Q: The target is a DUF7668 domain-containing protein from Pseudomonadota, and the binder is a nanobody.

Target: MQSMDCAAVDLVKHVVELLVAGEFDAAAQVASYSRLSAEDIAEAIRSYGCILINPPSHVWQELDVISVAIAAQPTWSVVCNLWTLEEGRSDLSLVCTIAMPAGIDGPSIEIDGIYVR

Starting nanobody: DVQLVESGGGLVQPGGSLRLSCAYSGSTSNILIMDWYRQAPGKERELVAGIGIGPYIPADSTNYADSVKGRFTISRDSAKNTVYLQMNSLKPEDTAVYYCNAIVLRGNNAEDYWGQGTQVTVSS

Backbone model:
């Protein structure tokens, strides 16, 4: 199974940065295929009730990544704890799917959900 | 910037105890959390224990990895700008370099600062 490369990690990081900035339309747009609309994303974060902050750099070396062995192309399921001012590392998580499709430069991302764990 | 200096590591027999210290200095007013991490040879670095500093995270709130609950205690002395990790009932599996980590809020960003690490070796 292939490990997830730097470009894939950077894509997750970019989505998180957009969430922290409150750019929910942009976040949904980066994920060219997303189960959640921008409004769904905003509601999940608002209902959690804390102020998002960007995670420290060590988080990007320690992502919870599971390779999807049965996928036709290299694919990973990623769980990324979001960070908040009130909690630091929070129970609120971004769950996404990263793929490296053949014939496309760079990874693709699907936002699967934003969940409390 | 925040500077972190660990001390208190060493060689100890199984069942023994050590207390690690992490002195923090510099621009410390925005520290949210102090954590202890450890890294054994050939393994990924793992969170061991954390303590909230404040003001947004409840001061002195603590959390522990399951592997150390009941054996390790994180604490701090705010007057001395020092965080402690009391490690009791040490096992060979606790052998690692232990790192102090500070999470500092700058704007909307959590930034991390790391100490140099202190070696803990649990062996007969």
């Amino acid at each position: 199974m292939q490990s997830m490369d730097c470009a894939a990690v950077d894509l997750v990081k970019h989505v998180v940065e957009l969430l922290v900035a409150g750019e929910f339309d942009a976040a949904a747009q980066v994920a060219s295929y997303s189960r959640l609309s921008a409004e769904d994303i905003a509601e999940a974060i608002r209902s959690y009730g804390c102020i998002l902050i960007n995670p420290p750099s060590h988080v990007w070396q320690e992502l919870d990544v599971i390779s999807v062995a049965i996928a036709a192309q290299p694919t990973w399921s990623v769980v990324c704890n979001l960070w908040t001012l009130e909690e630091g590392r929070s129970d609120l998580s971004l769950v996404c799917t990263i793929a490296m499709p053949a014939g496309i430069d760079g990874p693709s991302i699907e936002i699967d959900g934003i969940y409390v764990r | 910037d925040v500077q972190l200096v660990e001390s208190g590591g060493g060689l100890v027999q199984p069942g023994g105890s050590l207390r690690l210290s992490c002195a923090y200095s510099g621009s410390t007013s925005n520290i949210l959390i102090m954590d202890w991490y450890r890294q054994a040879p050939g393994k990924e670095r793992e969170l061991v224990a954390g303590i909230g500093i404040g003001p947004y995270i409840p001061a002195d709130s603590t959390n522990y990895a399951d592997s150390v609950k009941g054996r390790f205690t994180i604490s701090r002395d705010s007057a001395k700008n020092t965080v402690y990790l009391q490690m009791n009932s040490l096992k060979p599996e606790d052998t690692a370099v232990y790192y102090c980590n500070a999470i500092v809020l700058r704007g909307n960003n959590a930034e991390d600062y790391w100490g140099q690490g202190t070696q803990v070796t649990v062996s007969s």

How does this design sit on the target?

A: Mostly through CDR3. Numbering each chain sequentially, without an antibody scheme, binder Asn108, Asn109 and Ala110 hydrogen-bond to target Asn54. Binder Ile103 and Leu105 cover target Ile53, Pro56, Trp83 and Leu85, while binder Asp112 bonds to target Ser57 and His58. In CDR2, Tyr56 and Ile57 rest against target Leu85 and Glu87. In the framework, Arg45 forms a salt bridge with target Glu62, and Trp114 lies against target His58.

Every structure and effect described here comes from computational prediction, not measurement.

Q: The first step mutates binder Ile57 to Pro and Asn108 to Leu. Gain, loss or no change?

A: A predicted loss. Leu108 keeps the backbone hydrogen bond to target Asn54 and adds nonpolar contact with target Val20 and Ile53. Pro57, however, gives up target Glu87 and only grazes Glu86. Lost packing or a stiffer CDR2 may outweigh the new contacts. The starting design remains the baseline, the best so far, on which the next step builds.

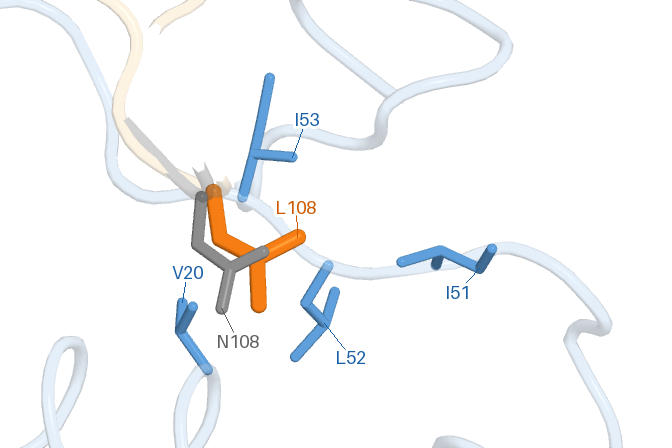
Binder Asn108 to Leu near target Val20 and Ile53, with the old side chain gray, the new one orange and target residues blue. Dashes in these pictures mark polar contacts in a single prediction; the text follows the consensus of the predictions, so the two can differ.

Q: Say what Asn108 to Leu with Asp112 to Ala does to the interaction.

A: Nothing notable; it is predicted to hold. Leu108 gains contact with target Ile53, while Ala112 loses aspartate's hydrogen bonds to target Ser57 and His58. The effects may cancel, or both may be small. The baseline stays.

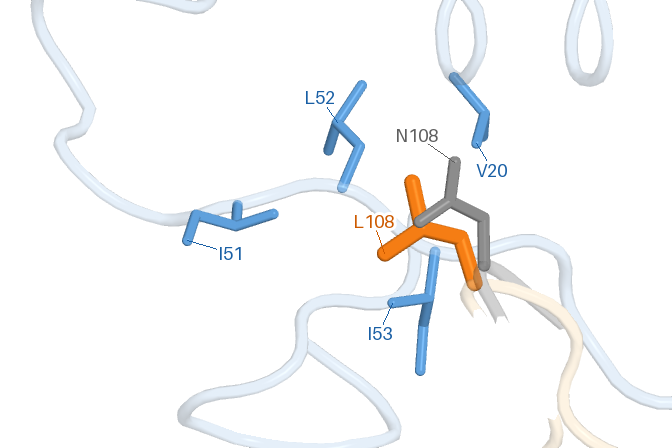
Binder Asn108 to Leu beside target Val20, Ile51, Leu52 and Ile53.

Q: Is the variant with Ile33 to Leu and Gly52 to Phe predicted to be the better binder?

A: No, predicted worse, so neither is kept. Position 33 in CDR1 still only brushes the target. Phe52 reaches target Glu86 and Glu87, where glycine has no stable contact, but binder Ile57 loses its hold on that same Glu87. The ring may be crowding its CDR2 neighbour.

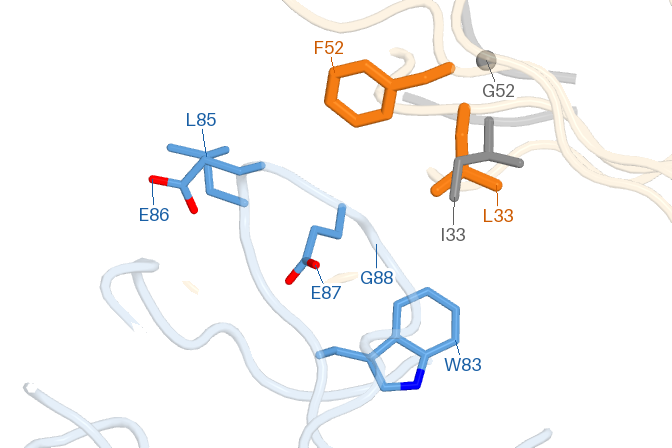
Binder Gly52 to Phe and Ile33 to Leu, with target Trp83, Glu86 and Glu87.

Q: Do Tyr56 to Arg and Leu105 to Lys leave affinity intact?

A: No, predicted affinity drops sharply, and no reliable binding arrangement emerges. In the baseline both residues lie against target Leu85, and Leu105 also meets target Ile53. Burying charges on that greasy surface is probably costly, though either mutation could be responsible.

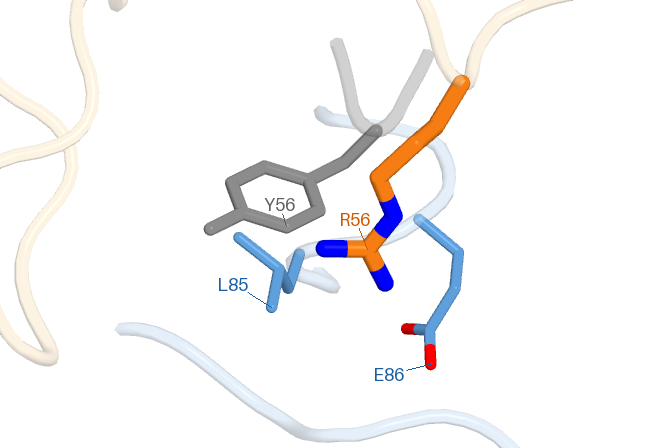
Binder Tyr56 to Arg near target Leu85 and Glu86.

Q: Gain, loss or no change from Ile33 to Leu with Asn108 to Trp?

A: A predicted gain, and both enter the baseline. Trp108 lays its ring on target Ile51 while retaining the backbone bond to Asn54. Leu33, like isoleucine, just skims target Glu87 and Gly88, and binder Tyr37 gains a hydrogen bond to target His58. Covering more nonpolar surface is a plausible reason, but the mutations share the credit.

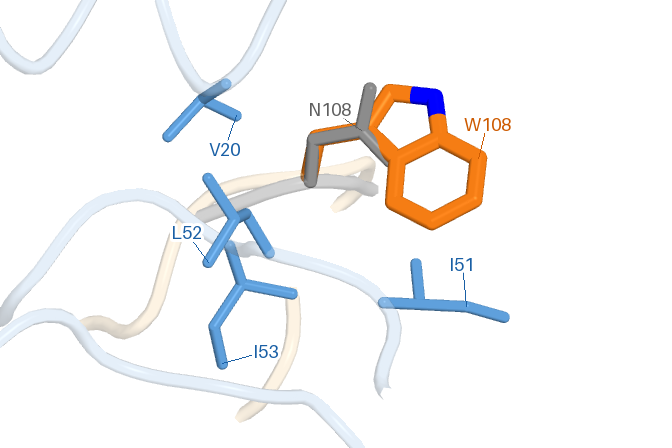
Binder Asn108 to Trp beside target Val20, Ile51 and Ile53.

Q: Say what Leu33 to Val and Glu111 to Val do to the interaction.

A: They loosen the modelled interaction greatly, leaving the nanobody's placement uncertain. Leu33 lightly touches target Glu87 and Gly88, and Glu111 in CDR3 lightly touches target Pro56. Such faint contacts don't explain so large a loss. Both mutations are dropped.

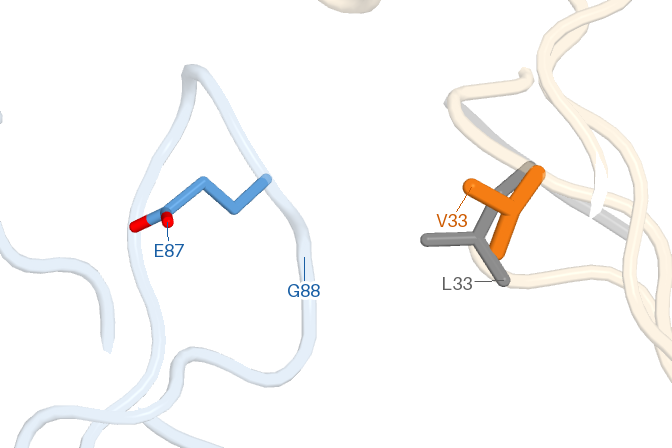
Binder Leu33 to Val near target Glu87 and Gly88.

Q: Do Ile103 to Val and Trp108 to Asn make a better binder?

A: No, predicted comparable, so the baseline stands. The shorter Val103 keeps target Trp83 but no longer presses on Pro56. Asn108 loses target Ile51 and preserves the backbone bond to Asn54. Tryptophan therefore seems dispensable, at least alongside Val103.

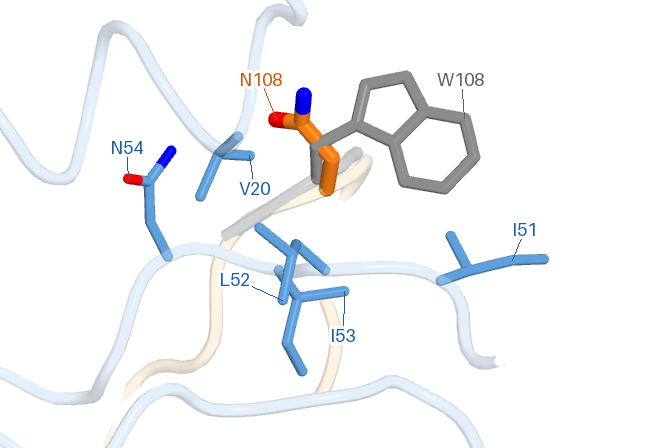
Binder Trp108 to Asn with target Ile51, Ile53 and Asn54.

Q: Is affinity intact after Tyr56 to Arg and Asn109 to Gly?

A: No, computed affinity falls steeply, with no dependable structure for the complex. The mutations remove the ring against target Leu85 and the side chain at a position that bonds to target Asn54. Glycine may also make CDR3 floppier. Both Arg56 variants fare badly, which casts suspicion on arginine without isolating it.

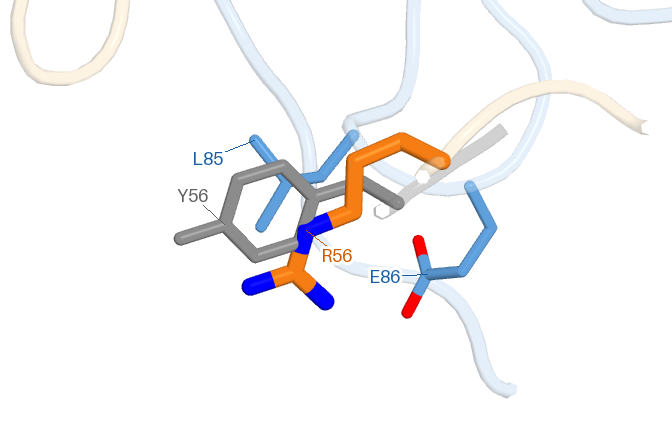
Binder Tyr56 to Arg beside target Leu85 and Glu86.

Q: Leu33 to Gln with Glu111 to Pro: gain, loss or no change?

A: A large predicted loss, with no clear docking position. Again, the original residues' slight contacts with target Glu87, Gly88 and Pro56 offer little explanation. These binder positions may help shape their loops, but they change together both times, so their roles can't be separated.

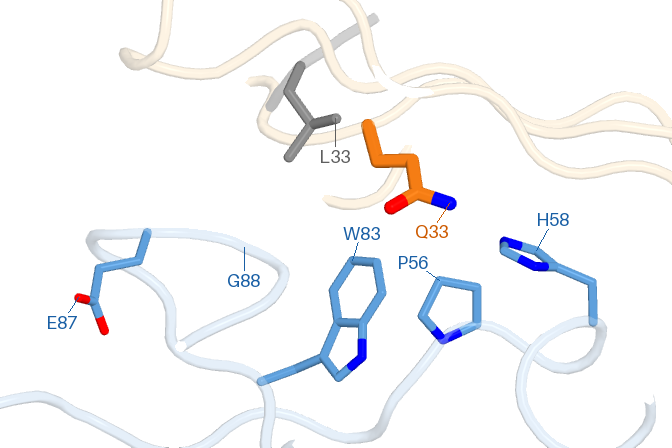
Binder Leu33 to Gln with target Trp83, Glu87 and Gly88.

Q: Say what Leu32 to Lys and Ile57 to Phe do to the interaction.

A: They are expected to weaken it severely, and the new contacts can't be trusted. Leu32 in CDR1 sits at the edge of target Ile53 and Leu85, an unpromising place for a charge. Ile57 fits against target Glu86 and Glu87, where a rigid ring might be too bulky.

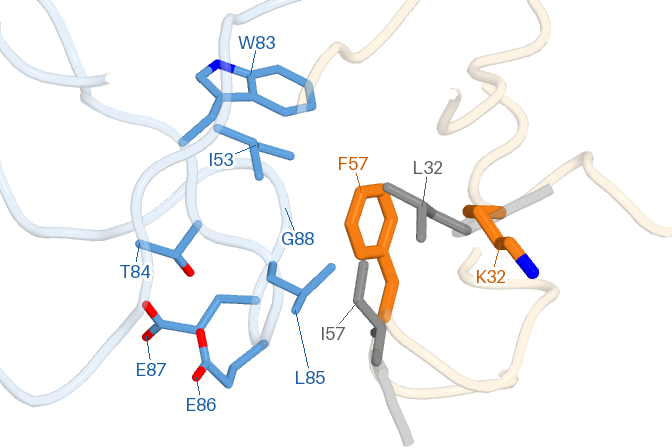
Binder Ile57 to Phe and Leu32 to Lys near target Ile53, Leu85, Glu86 and Glu87.

Q: Is the variant with Ile103 to Lys and Ala110 to Leu the better binder?

A: No, predicted far worse, without a convincing bound structure. Ile103 nestles against target Pro56 and Trp83, which offer lysine no countercharge. Ala110 lies on target Pro56 and pairs its backbone with target Asn54, so a larger side chain could push the backbones apart.

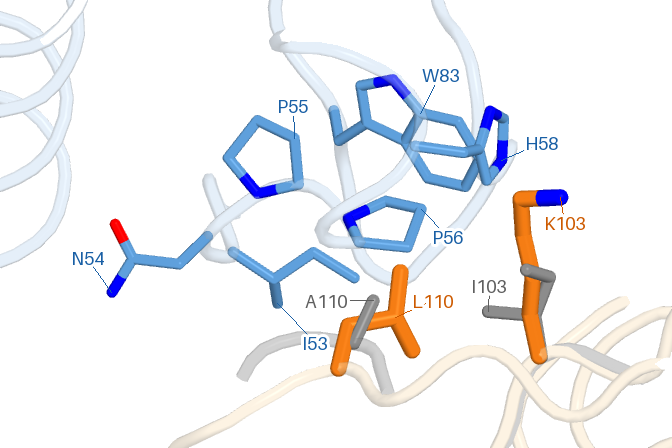
Binder Ala110 to Leu and Ile103 to Lys, laid onto the baseline's pose, with target Asn54, Pro56 and Trp83.

Q: Do Trp108 to Tyr and Asn109 to Leu preserve affinity?

A: No, predicted affinity drops a long way. Tyr108 keeps tryptophan's contacts with target Ile51 and Asn54, but Leu109 merely leans on that asparagine instead of hydrogen-bonding to it. Binder Asp112 also loses its bond to the backbone of target His58, although binder Ala110 gains contact with target Trp83. The missing polar bonds are the likelier cause. The baseline is still the design with Leu33 and Trp108.

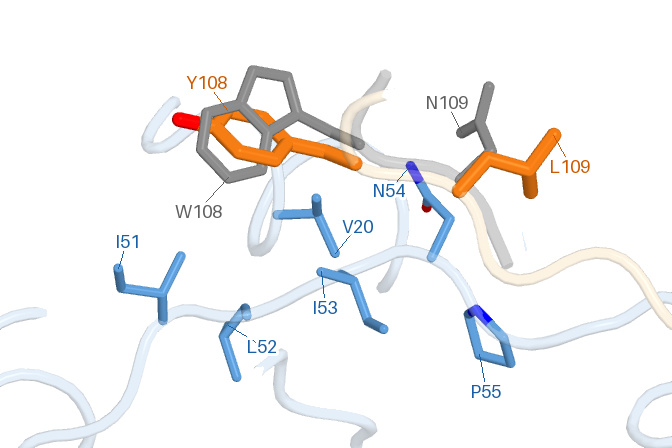
Binder Trp108 to Tyr and Asn109 to Leu beside target Ile51, Ile53 and Asn54.

Q: Gain, loss or no change from Leu32 to Phe with Trp108 to Leu?

A: A predicted gain, and both carry forward. Where Leu32 only grazes the surface, Phe32 settles against target Ile53 and Gly88. Leu108 trades target Ile51 for Ile53 and keeps its backbone bond. Binder Leu33 now meets target Trp83, and binder Ala110 meets target Pro55. Together the mutations appear to give a snugger nonpolar fit.

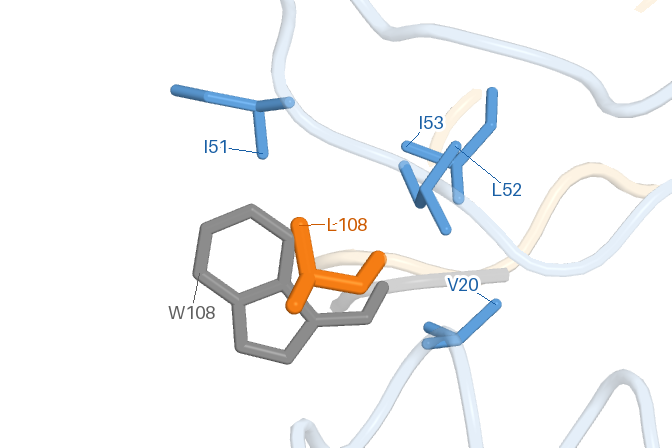
Binder Trp108 to Leu near target Val20, Ile51 and Ile53.

Q: Say what Gly52 to Phe and Asp112 to Ala do to the interaction.

A: They loosen it in the prediction, and neither is kept. Phe52 adds contact with target Glu86, Glu87 and Gly88, but binder Ile57 again loses target Glu87. Ala112 forfeits the hydrogen bond to target Ser57 and scarcely reaches Pro56 and His58. The new packing apparently fails to repay those losses.

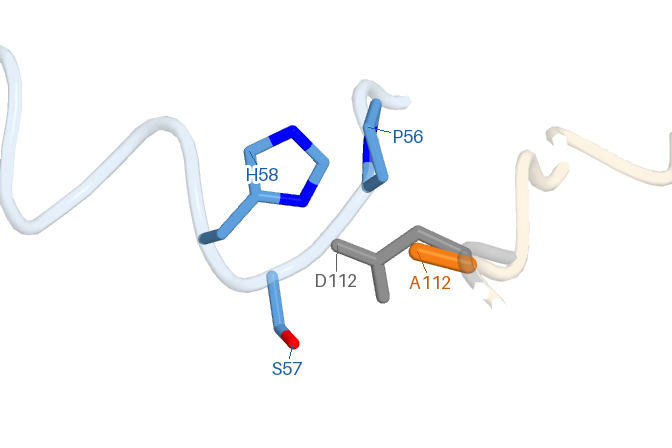
Binder Asp112 to Ala with target Pro56, Ser57 and His58.

Q: Does pairing Ile103 to Val with Asp112 to Ala give a better binder?

A: No, predicted far worse. Val103 hardly reaches target Pro56, Ala112 keeps that proline but loses target Ser57 and His58, and binder Phe32 comes off target Gly88. Each mutation appears earlier in a neutral pair. Trimming both around the same proline may be too much, though the baseline also differs now.

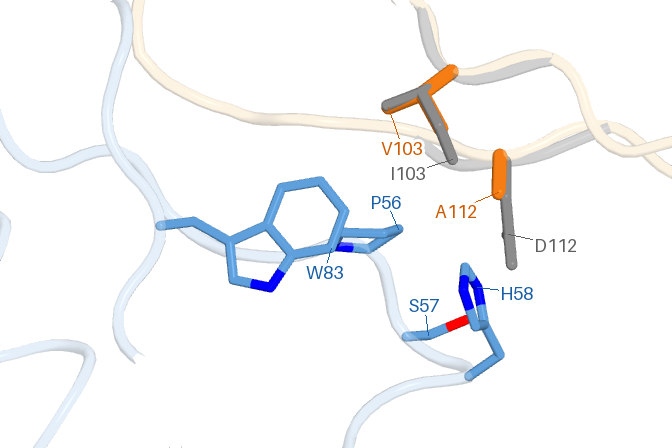
Binder Asp112 to Ala and Ile103 to Val near target Pro56, Ser57, His58 and Trp83.

Q: Do binder Pro58 to Leu and Asn101 to Phe leave affinity intact?

A: No, expected affinity falls heavily, and the nanobody has no well-defined placement. Pro58 only brushes target Glu86, as Asn101 does target His58, so lost contacts explain little. Proline may brace CDR2, or phenylalanine may not fit at the base of CDR3. The baseline stays.

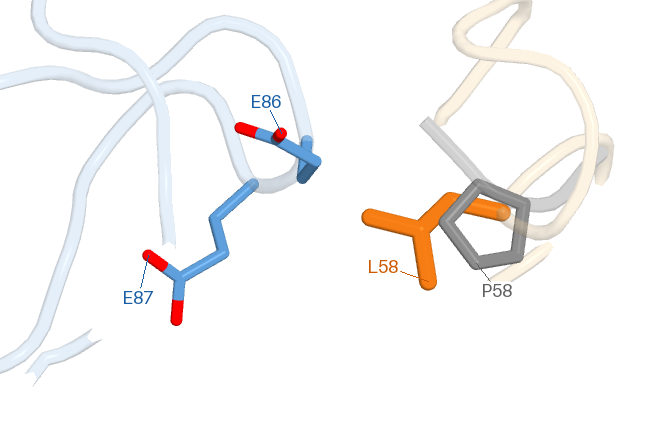
Binder Pro58 to Leu, laid onto the baseline's pose, near target Glu86 and Glu87.

Q: Gain, loss or no change from Tyr56 to Ser with Asn101 to Val?

A: A predicted gain, and both are kept. Ser56 still touches target Leu85 and adds a hydrogen bond to its backbone, perhaps because its hydroxyl sits on a much shorter side chain. Val101 makes no lasting target contact, but could help indirectly. Binder Asp112 shifts its bond with target Ser57 to that residue's backbone.

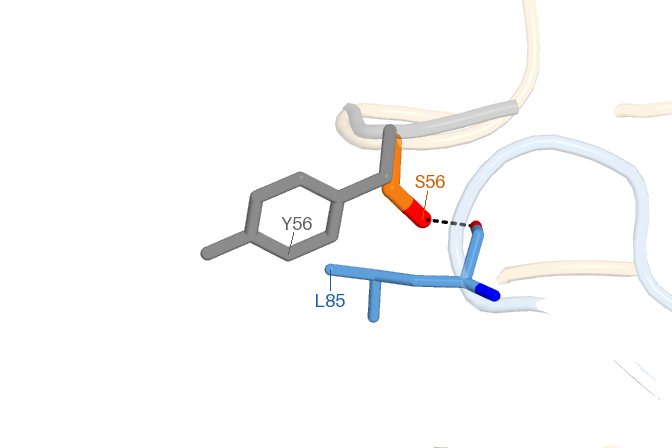
Binder Tyr56 to Ser beside target Leu85.

Q: Which design is best overall?

A: The one carrying Phe32, Leu33, Ser56, Val101 and Leu108. It is predicted to bind far better than the start, with a confidently modelled interface.

Final nanobody: DVQLVESGGGLVQPGGSLRLSCAYSGSTSNIFLMDWYRQAPGKERELVAGIGIGPSIPADSTNYADSVKGRFTISRDSAKNTVYLQMNSLKPEDTAVYYCVAIVLRGLNAEDYWGQGTQVTVSS

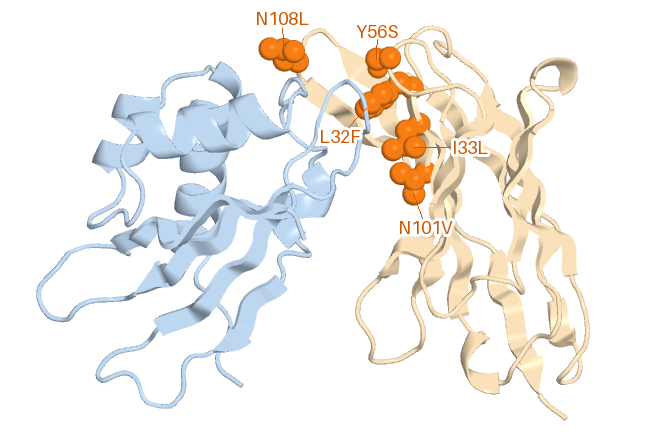
The whole final complex, with the target pale blue, the binder pale orange and side chains that differ from the start as orange spheres.

Q: What does this target want from a binder?

A: The predictions favor a CDR3 fastened to target Asn54 by Asn109 and the backbones of positions 108 and 110, with a small alanine at 110. Around that they favor nonpolar side chains: binder Phe32, Leu105 and Leu108 on target Ile53, Ile103 on target Pro56, and Leu33 on target Trp83.

Polar partners complete the modelled site. Binder Ser56 bonds to the backbone of target Leu85, Asp112 to the backbones of target Ser57 and His58, and binder Asp35 and Arg45 form salt bridges with target Arg89 and Glu62.

Because the mutations come in pairs, individual warnings remain inferences. The predictions disfavor positive charges at binder positions 32, 56, 103 and 105, added bulk at 52 or 110, and replacing Ile57 or Asn109. They also disfavor changing Leu33 and Glu111 together, or shortening Ile103 and Asp112 at once.